# Reading a nanobody interface on ArfGAP with dual PH domains 2

The surface this nanobody covers on primate ArfGAP with dual PH domains 2 combines a cysteine-containing loop, a short helix and neighbouring hydrophobic side chains.

Target sequence, possibly a single domain of the protein: MGDRERNKKRLLELLQAAGTGNAHCADCGAADPDWASYKLGIFICLNCSGVHRNFPDISKVKSVRLDFWDDSIVEGLKGTMDSS

Starting nanobody: QVQLQESGGGLVQAGGSLRLSCAASGQTSSILAMGWFRQAPGKEREFVALIIGPRRSTYYADSVQGRFTISRDNAETTVYLQMNSLKPEDTAVYYCAAAARNYYIEGYYELYWGQGTQVTVSS

The two are predicted to dock like this:
């Protein structure tokens, strides 16, 4: 099982990665998204995360700051982003 | 309150095309996303397509990716589903859905449904 602090650092690195567009919500463009869809491989704002909660077949959301992220979920998020 | 009305369903030969429409009425300013689900006889309702937010981000089920296209009009009250290269497996009742803001629970959206429109694809 991954370290909680290590995985939080990995998520912040993904958010800040140059040239990815991850610093803005994938759906609405709001700056500094603090949620992610780990099934879709995108970062989204609080309001758009609320929309995604209505579509669990295609999107699974977690708060970057407030939720626990184990290794498998972080790897899944990164893998989906890389294959986009 | 939001009301949704689908139209455009019908009978079509395999390989053909149909375009579904869904008109929203009521408190439409609260809608941020609209989409489509479908339900075939004996199966659970399944997701088809979604369009979200001012960027109009689109998402599709794997089974329809590349064949179906969701879009919204500029007034943002009508959503369309262009269905190309239809297969008998696409036969279902298609339901329009809208995600509307819940002002009592921050970050939560409520889902509203239309009554459905039948699409039948014959071989």
């Amino acid at each position: 099982m991954g370290d909680r602090e290590r995985n939080k650092k990995r998520l912040l690195e993904l958010l800040q990665a140059a040239g990815t567009g991850n610093a803005h919500c994938a759906d609405c463009g709001a700056a500094d998204p603090d949620w992610a869809s780990y099934k879709l491989g995108i970062f989204i704002c609080l309001n758009c995360s609320g929309v995604h909660r209505n579509f669990p077949d295609i999107s699974k959301v977690k708060s970057v700051r407030l939720d626990f992220w184990d290794d498998s979920i972080v790897e899944g998020l990164k893998g989906t982003m890389d294959s986009s | 309150q939001v009301q949704l009305q689908e139209s455009g369903g019908g009978l079509v030969q395999a390989g053909g095309s149909l375009r579904l429409s869904c008109a929203a009425s009521g408190q439409t300013s609260s809608i941020l996303a609209m989409g489509w689900f479908r339900q075939a006889p004996g199966k659970e309702r399944e997701f088809v397509a979604l369009i979200i937010g001012p960027r109009r981000s689109t998402y599709y089920a794997d089974s329809v990716q590349g064949r179906f296209t969701i879009s919204r009009d500029n007034a943002e009250t009508t959503v369309y589903l262009q269905m190309n290269s239809l297969k008998p497996e696409d036969t279902a009742v298609y339901y329009c859905a809208a995600a509307a803001r819940n002002y009592y629970i921050e970050g939560y959206y409520e889902l509203y449904w239309g009554q459905g429109t039948q699409v039948t694809v014959s071989s």

Numbering runs sequentially along each chain, without an antibody scheme. The binder's CDR2 meets the target loop around D27, CDR1 and CDR3 face the target helix around V51, and framework residues lie against target F55 and I58.

All structures and outcomes here are computed, not measured. Each variant carries substitutions in the binder and is compared with the baseline, the best design so far, which changes only when a variant improves on it.

## The three binder loops

What happens with L32F/S57D, in CDR1 and CDR2?

Result: The modelled interface deteriorates, and no reliable pose emerges. Binder L32 originally touches target V51, while S57 hydrogen-bonds to target D27 and the backbone of target A26. An aspartate there could repel D27, though the two substitutions are not separated here.

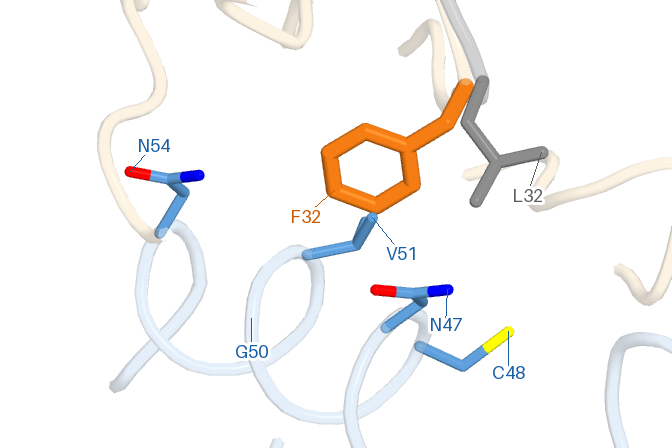
L32F near target N47, C48 and V51, with the variant overlaid on the earlier pose, the old side chain gray, the new one orange and target residues blue. Only one of the repeated predictions is pictured each time, with dashes for its possible hydrogen bonds; the discussion ignores those that don't recur across predictions.

How does the CDR3 charge reversal E110K fare?

Result: The modelled interface is essentially unchanged. The glutamate only grazes target N54 and the lysine finds no stable partner, so charge here probably matters little.

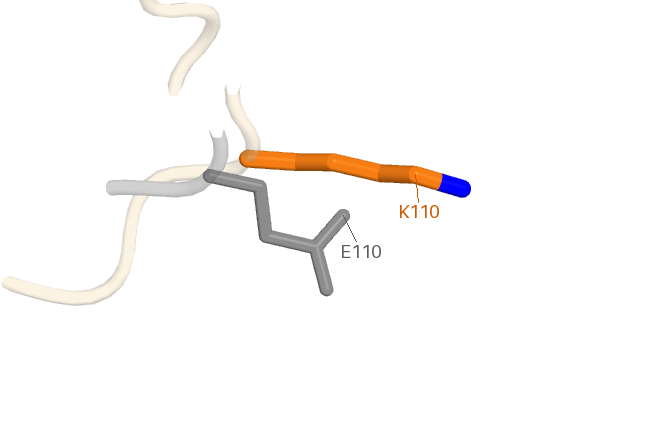
E110K, with no target residue near enough to draw.

What does the CDR2 pair P54V/Y59F do?

Result: It makes the modelled interface deteriorate. Valine touches target C28 as proline does. Phenylalanine still meets target L40 and I58, but loses tyrosine's hydrogen bond to target D27 and its contact with target I42.

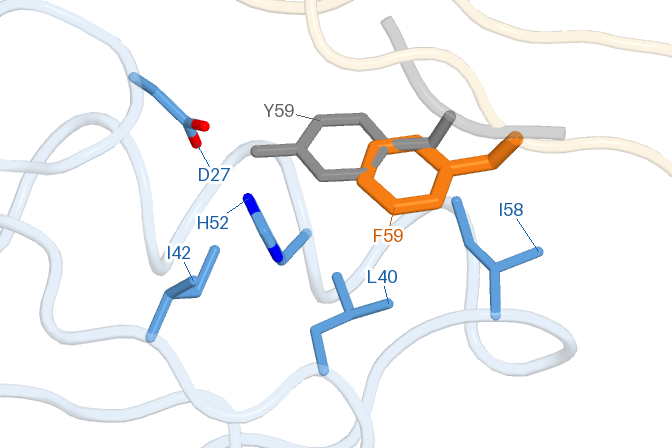
Y59F among target D27, L40, I42, H52 and I58.

And Y59F on its own?

Result: The modelled interface holds steady. The hydrogen bond to target D27 is again lost, while binder Y109 gains one to target N54. The hydroxyl at 59 seems dispensable, which implicates P54V, alone or in combination, in the previous decline.

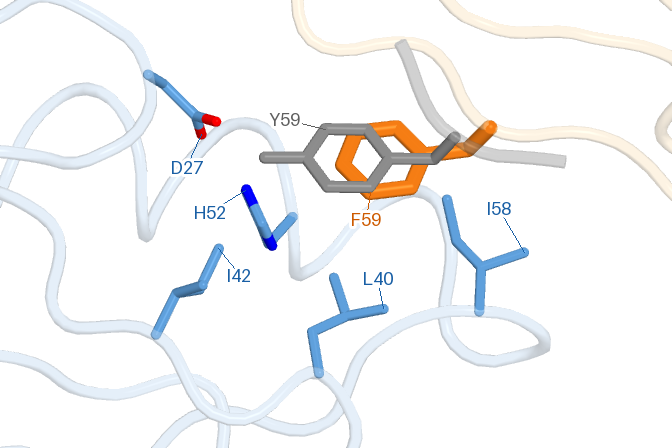
Y59F beside target D27, L40 and I58.

What follows from Y59N/R101Y, in CDR2 and CDR3?

Result: The modelled interface deteriorates sharply, leaving no dependable pose. Binder R101 only brushes target N47, whereas Y59 covers several hydrophobic target residues. Losing that ring is a plausible cause, but the pair cannot establish it.

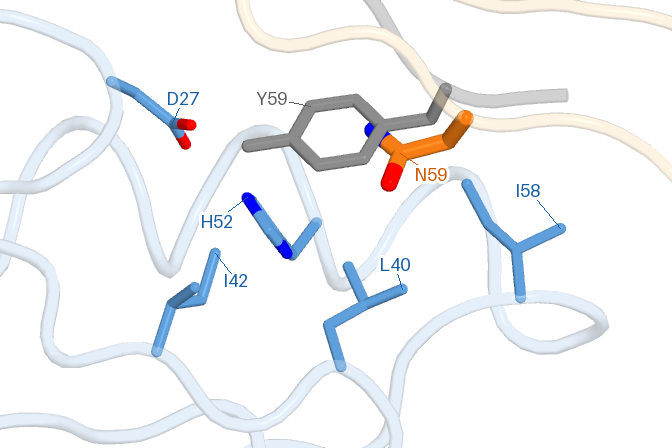
Y59N near target D27, L40, I42 and I58.

How does L32F/Y109L behave against the target helix?

Result: Little changes in the modelled interface overall. Binder F32 reaches target C48 as well as V51. Leucine at 109, in CDR3, keeps target G50 and V51 but gives up the N47 contact and the backbone hydrogen bond to N54. Gains and losses may cancel, and this tolerance of F32 casts more suspicion on S57D earlier.

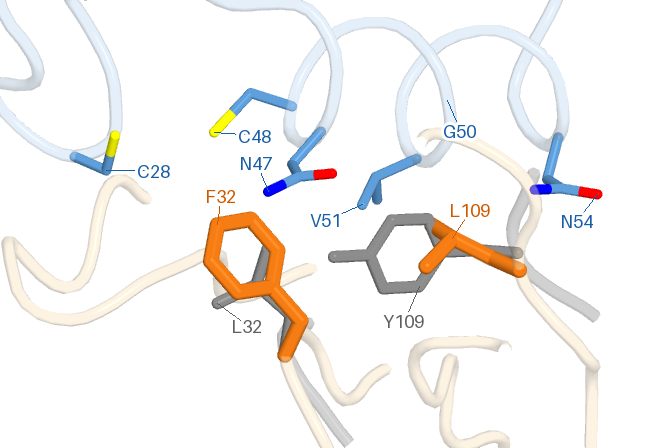
Y109L and L32F around target N47, C48, G50, V51 and N54.

What about I52R/Y108G, in CDR2 and CDR3?

Result: A large deterioration of the modelled interface follows, with the pose uncertain. Binder I52 nestles against target D27, V51 and H52, where a long, charged arginine may not fit. Y108 has no lasting target contact, but glycine could loosen CDR3, so either substitution may contribute.

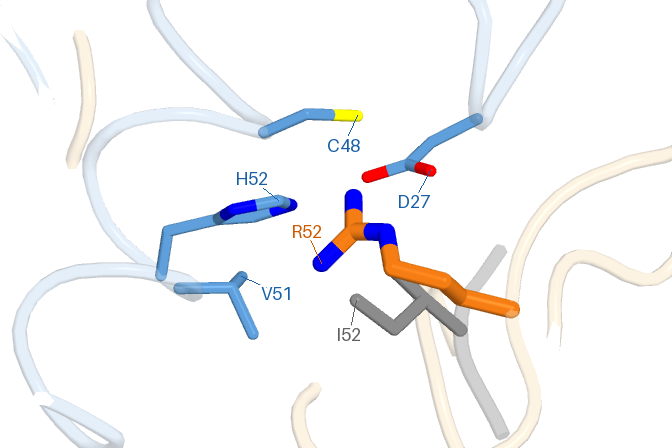
I52R among target D27, C48, V51 and H52.

## The patch around target L40 and I58

What is the effect of Y59V?

Result: The modelled interface deteriorates, and the binder cannot be placed confidently. Valine is hydrophobic but probably too short to span target L40 and I58 as tyrosine and phenylalanine do.

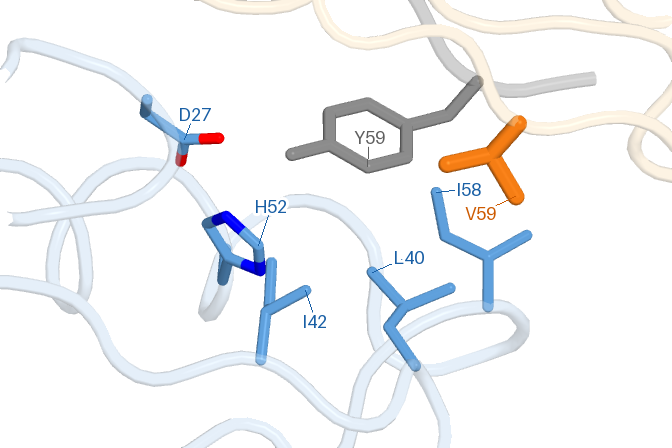
Y59V facing target L40, I42 and I58.

How does Y59N fare alone?

Result: Here the modelled interface also deteriorates, without a trustworthy pose. Asparagine can form hydrogen bonds but cannot supply a ring's broad nonpolar face. The decline is smaller than with Y59N/R101Y, suggesting that R101Y adds a cost in that pair.

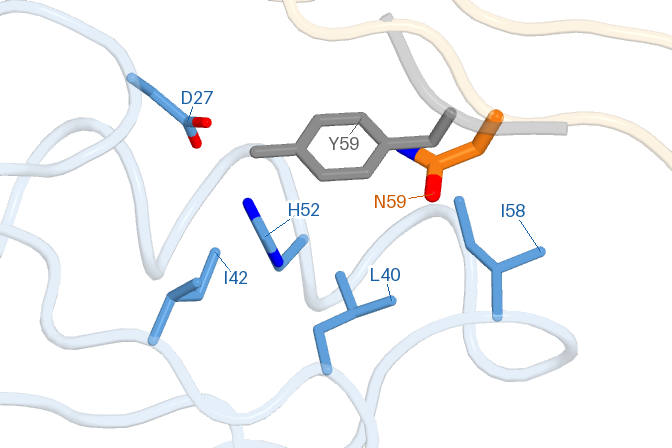
Y59N beside target D27, L40 and I58.

What comes of Y59T/Y109R?

Result: The modelled interface deteriorates severely and has no settled pose. Both the ring against target L40 and I58 and the ring against target G50 and V51 are replaced. Threonine fits the pattern of short residues faring poorly at 59, while arginine's share is unknown.

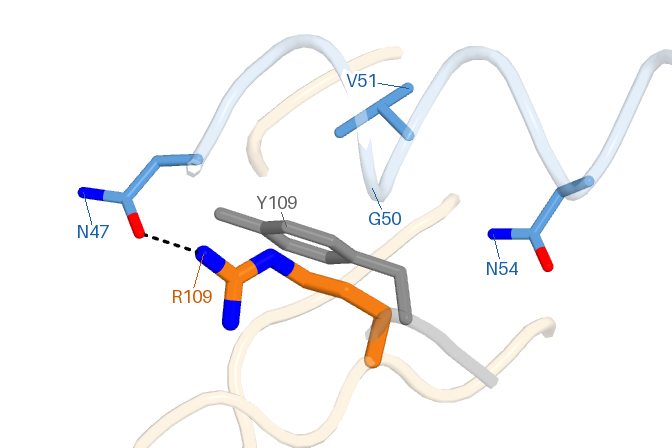
Y109R near target N47, G50, V51 and N54.

## The target helix and the cysteine loop

What does A99R do in CDR3?

Result: The modelled interface deteriorates, with no convincing pose. The alanine lies just within reach of target V51, N54 and F55, a space that probably cannot hold a bulky charged side chain.

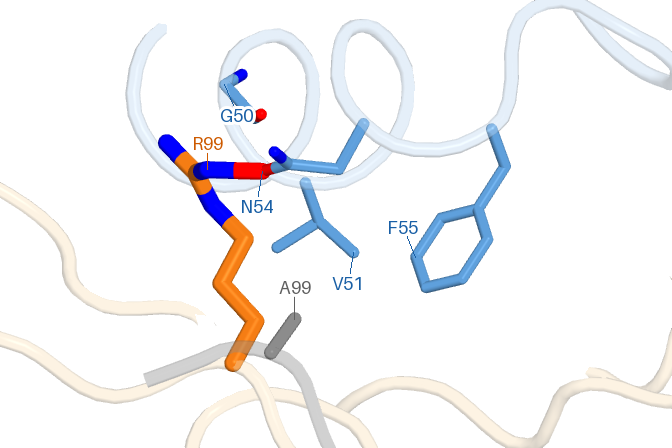
A99R near target G50, V51, N54 and F55.

How does the design respond to Y109T?

Result: The modelled interface improves, and this variant becomes the baseline. Threonine stays against target G50 and V51 and hydrogen-bonds to target N54 and the G50 backbone. It leaves target N47, which binder L32 now touches. The new bond to G50 may help offset the smaller side chain.

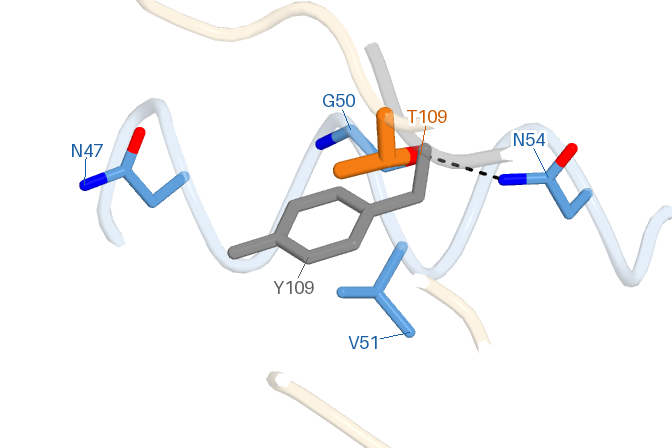
Y109T beside target N47, G50, V51 and N54.

What happens with A33G/P54S, in CDR1 and CDR2?

Result: Together they improve the modelled interface, and both are carried forward. Glycine gives up alanine's marginal contact with target V51. Serine hydrogen-bonds to the backbone of target C28, where proline merely rests against that residue, and binder Y59 picks up target I42 and H52. The hydrogen bond is an appealing explanation, but neither substitution is tested alone.

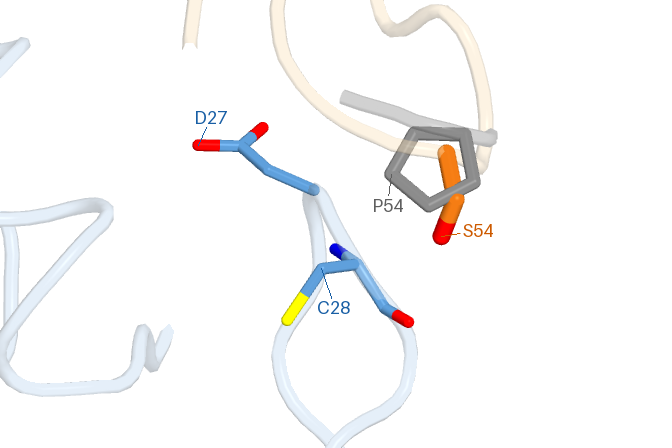
P54S next to target D27 and C28.

In this background, what does the reversion T109Y do?

Result: The modelled interface improves, so the baseline takes tyrosine back. The ring regains target N47, and its backbone hydrogen-bonds to target N54. Binder L32 and I52 now reach target C48, and S54 adds a backbone-to-backbone hydrogen bond with target D27. The preference at 109 has flipped, apparently because A33G/P54S alters how the binder sits.

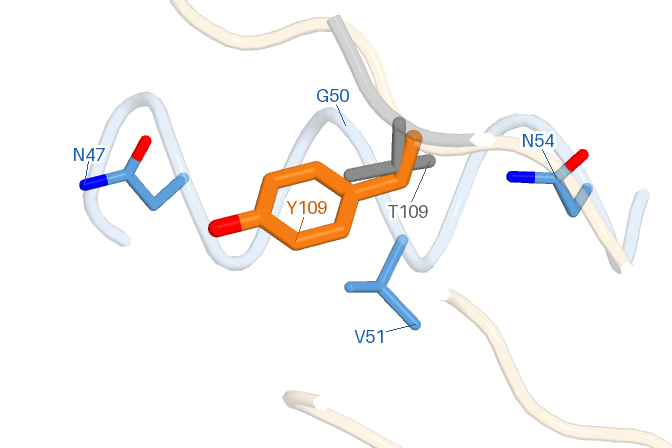
T109Y against target N47, G50, V51 and N54.

How does R56Y fare in CDR2?

Result: The modelled interface stays about level. Arginine and tyrosine both only skim target D27, so this position appears to contribute little.

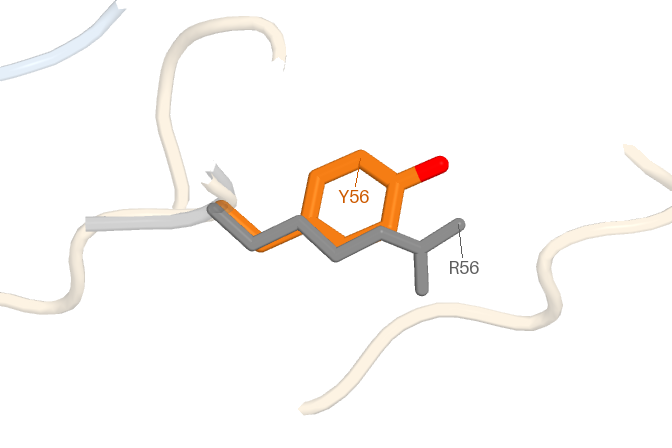
R56Y, with no target residue within drawing range.

## Around target N54 and F55

What is the effect of L111V in CDR3?

Result: The modelled interface deteriorates markedly. Leucine touches target N54 and F55, whereas the shorter valine reaches only N54. Binder I52 also trades target C48 for H52. A gap beside the F55 ring may account for part of the loss.

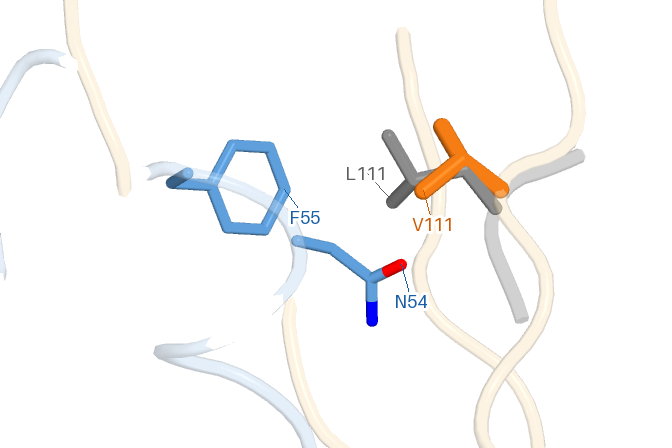
L111V near target N54 and F55.

What about Y109H?

Result: There is a steep deterioration in the modelled interface. Histidine keeps tyrosine's contacts with target N47, G50, V51 and N54, and binder G107 even gains a backbone hydrogen bond to target R53. The contacts do not explain this outcome.

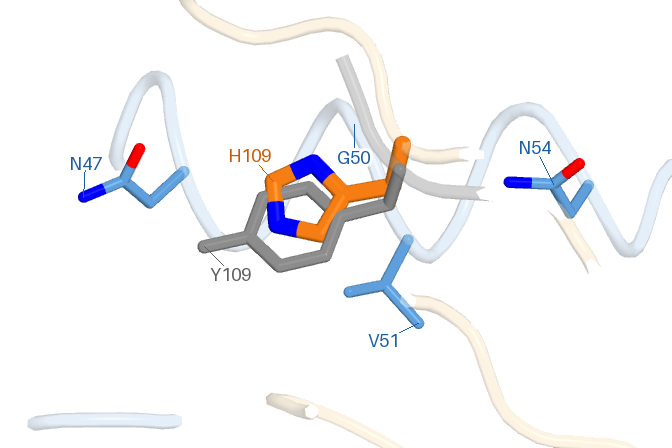
Y109H beside target N47, G50, V51 and N54.

How does L50I behave in CDR2?

Result: The modelled interface is much as before. Isoleucine still meets target F55. Binder F37 and L111 lose contact with that ring while I52 and Y59 gain it, which suggests that the packing redistributes.

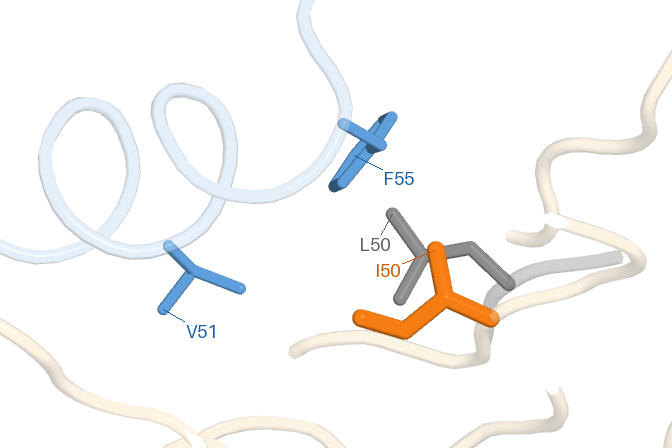
L50I near target V51 and F55.

## What this target asks of a binder

The best design differs from the start only by A33G/P54S. Its modelled interface is greatly improved and is predicted with confidence.

Final nanobody: QVQLQESGGGLVQAGGSLRLSCAASGQTSSILGMGWFRQAPGKEREFVALIIGSRRSTYYADSVQGRFTISRDNAETTVYLQMNSLKPEDTAVYYCAAAARNYYIEGYYELYWGQGTQVTVSS

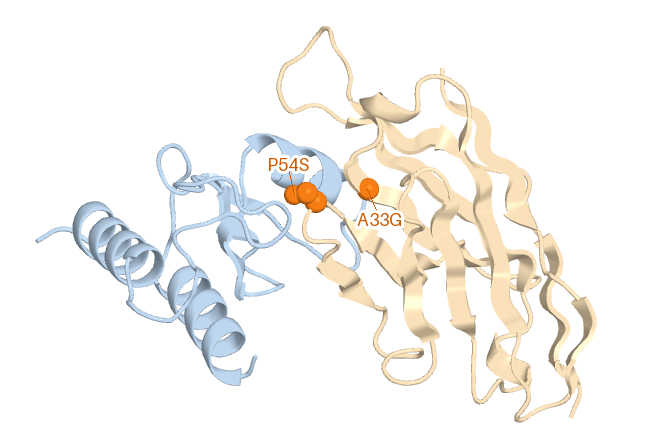
The final complex, with the target pale blue, the binder pale orange and side chains that differ from the start as orange spheres.

At the target's C25–G29 loop, the predictions favor hydrogen bonds from binder S54, R55 and S57, many of them to backbone atoms. Serine at 54 is supported only together with G33. Binder position 59 needs an aromatic ring over target L40 and I58, with the hydroxyl optional.

Around target V51 and F55, the favored design uses hydrophobic binder residues: L32, F37, F47, I52, leucine or isoleucine at 50, leucine at 111 and a small alanine at 99. Position 109 depends on context, with tyrosine preferred alongside G33 and S54. Positions 56 and 110 tolerate the changes tried.

The predictions argue against short side chains at 59, arginine at 99, histidine at 109 and valine at 111. Aspartate at 57, arginine at 52 and valine at 54 are also suspect, although each appears only in a paired substitution.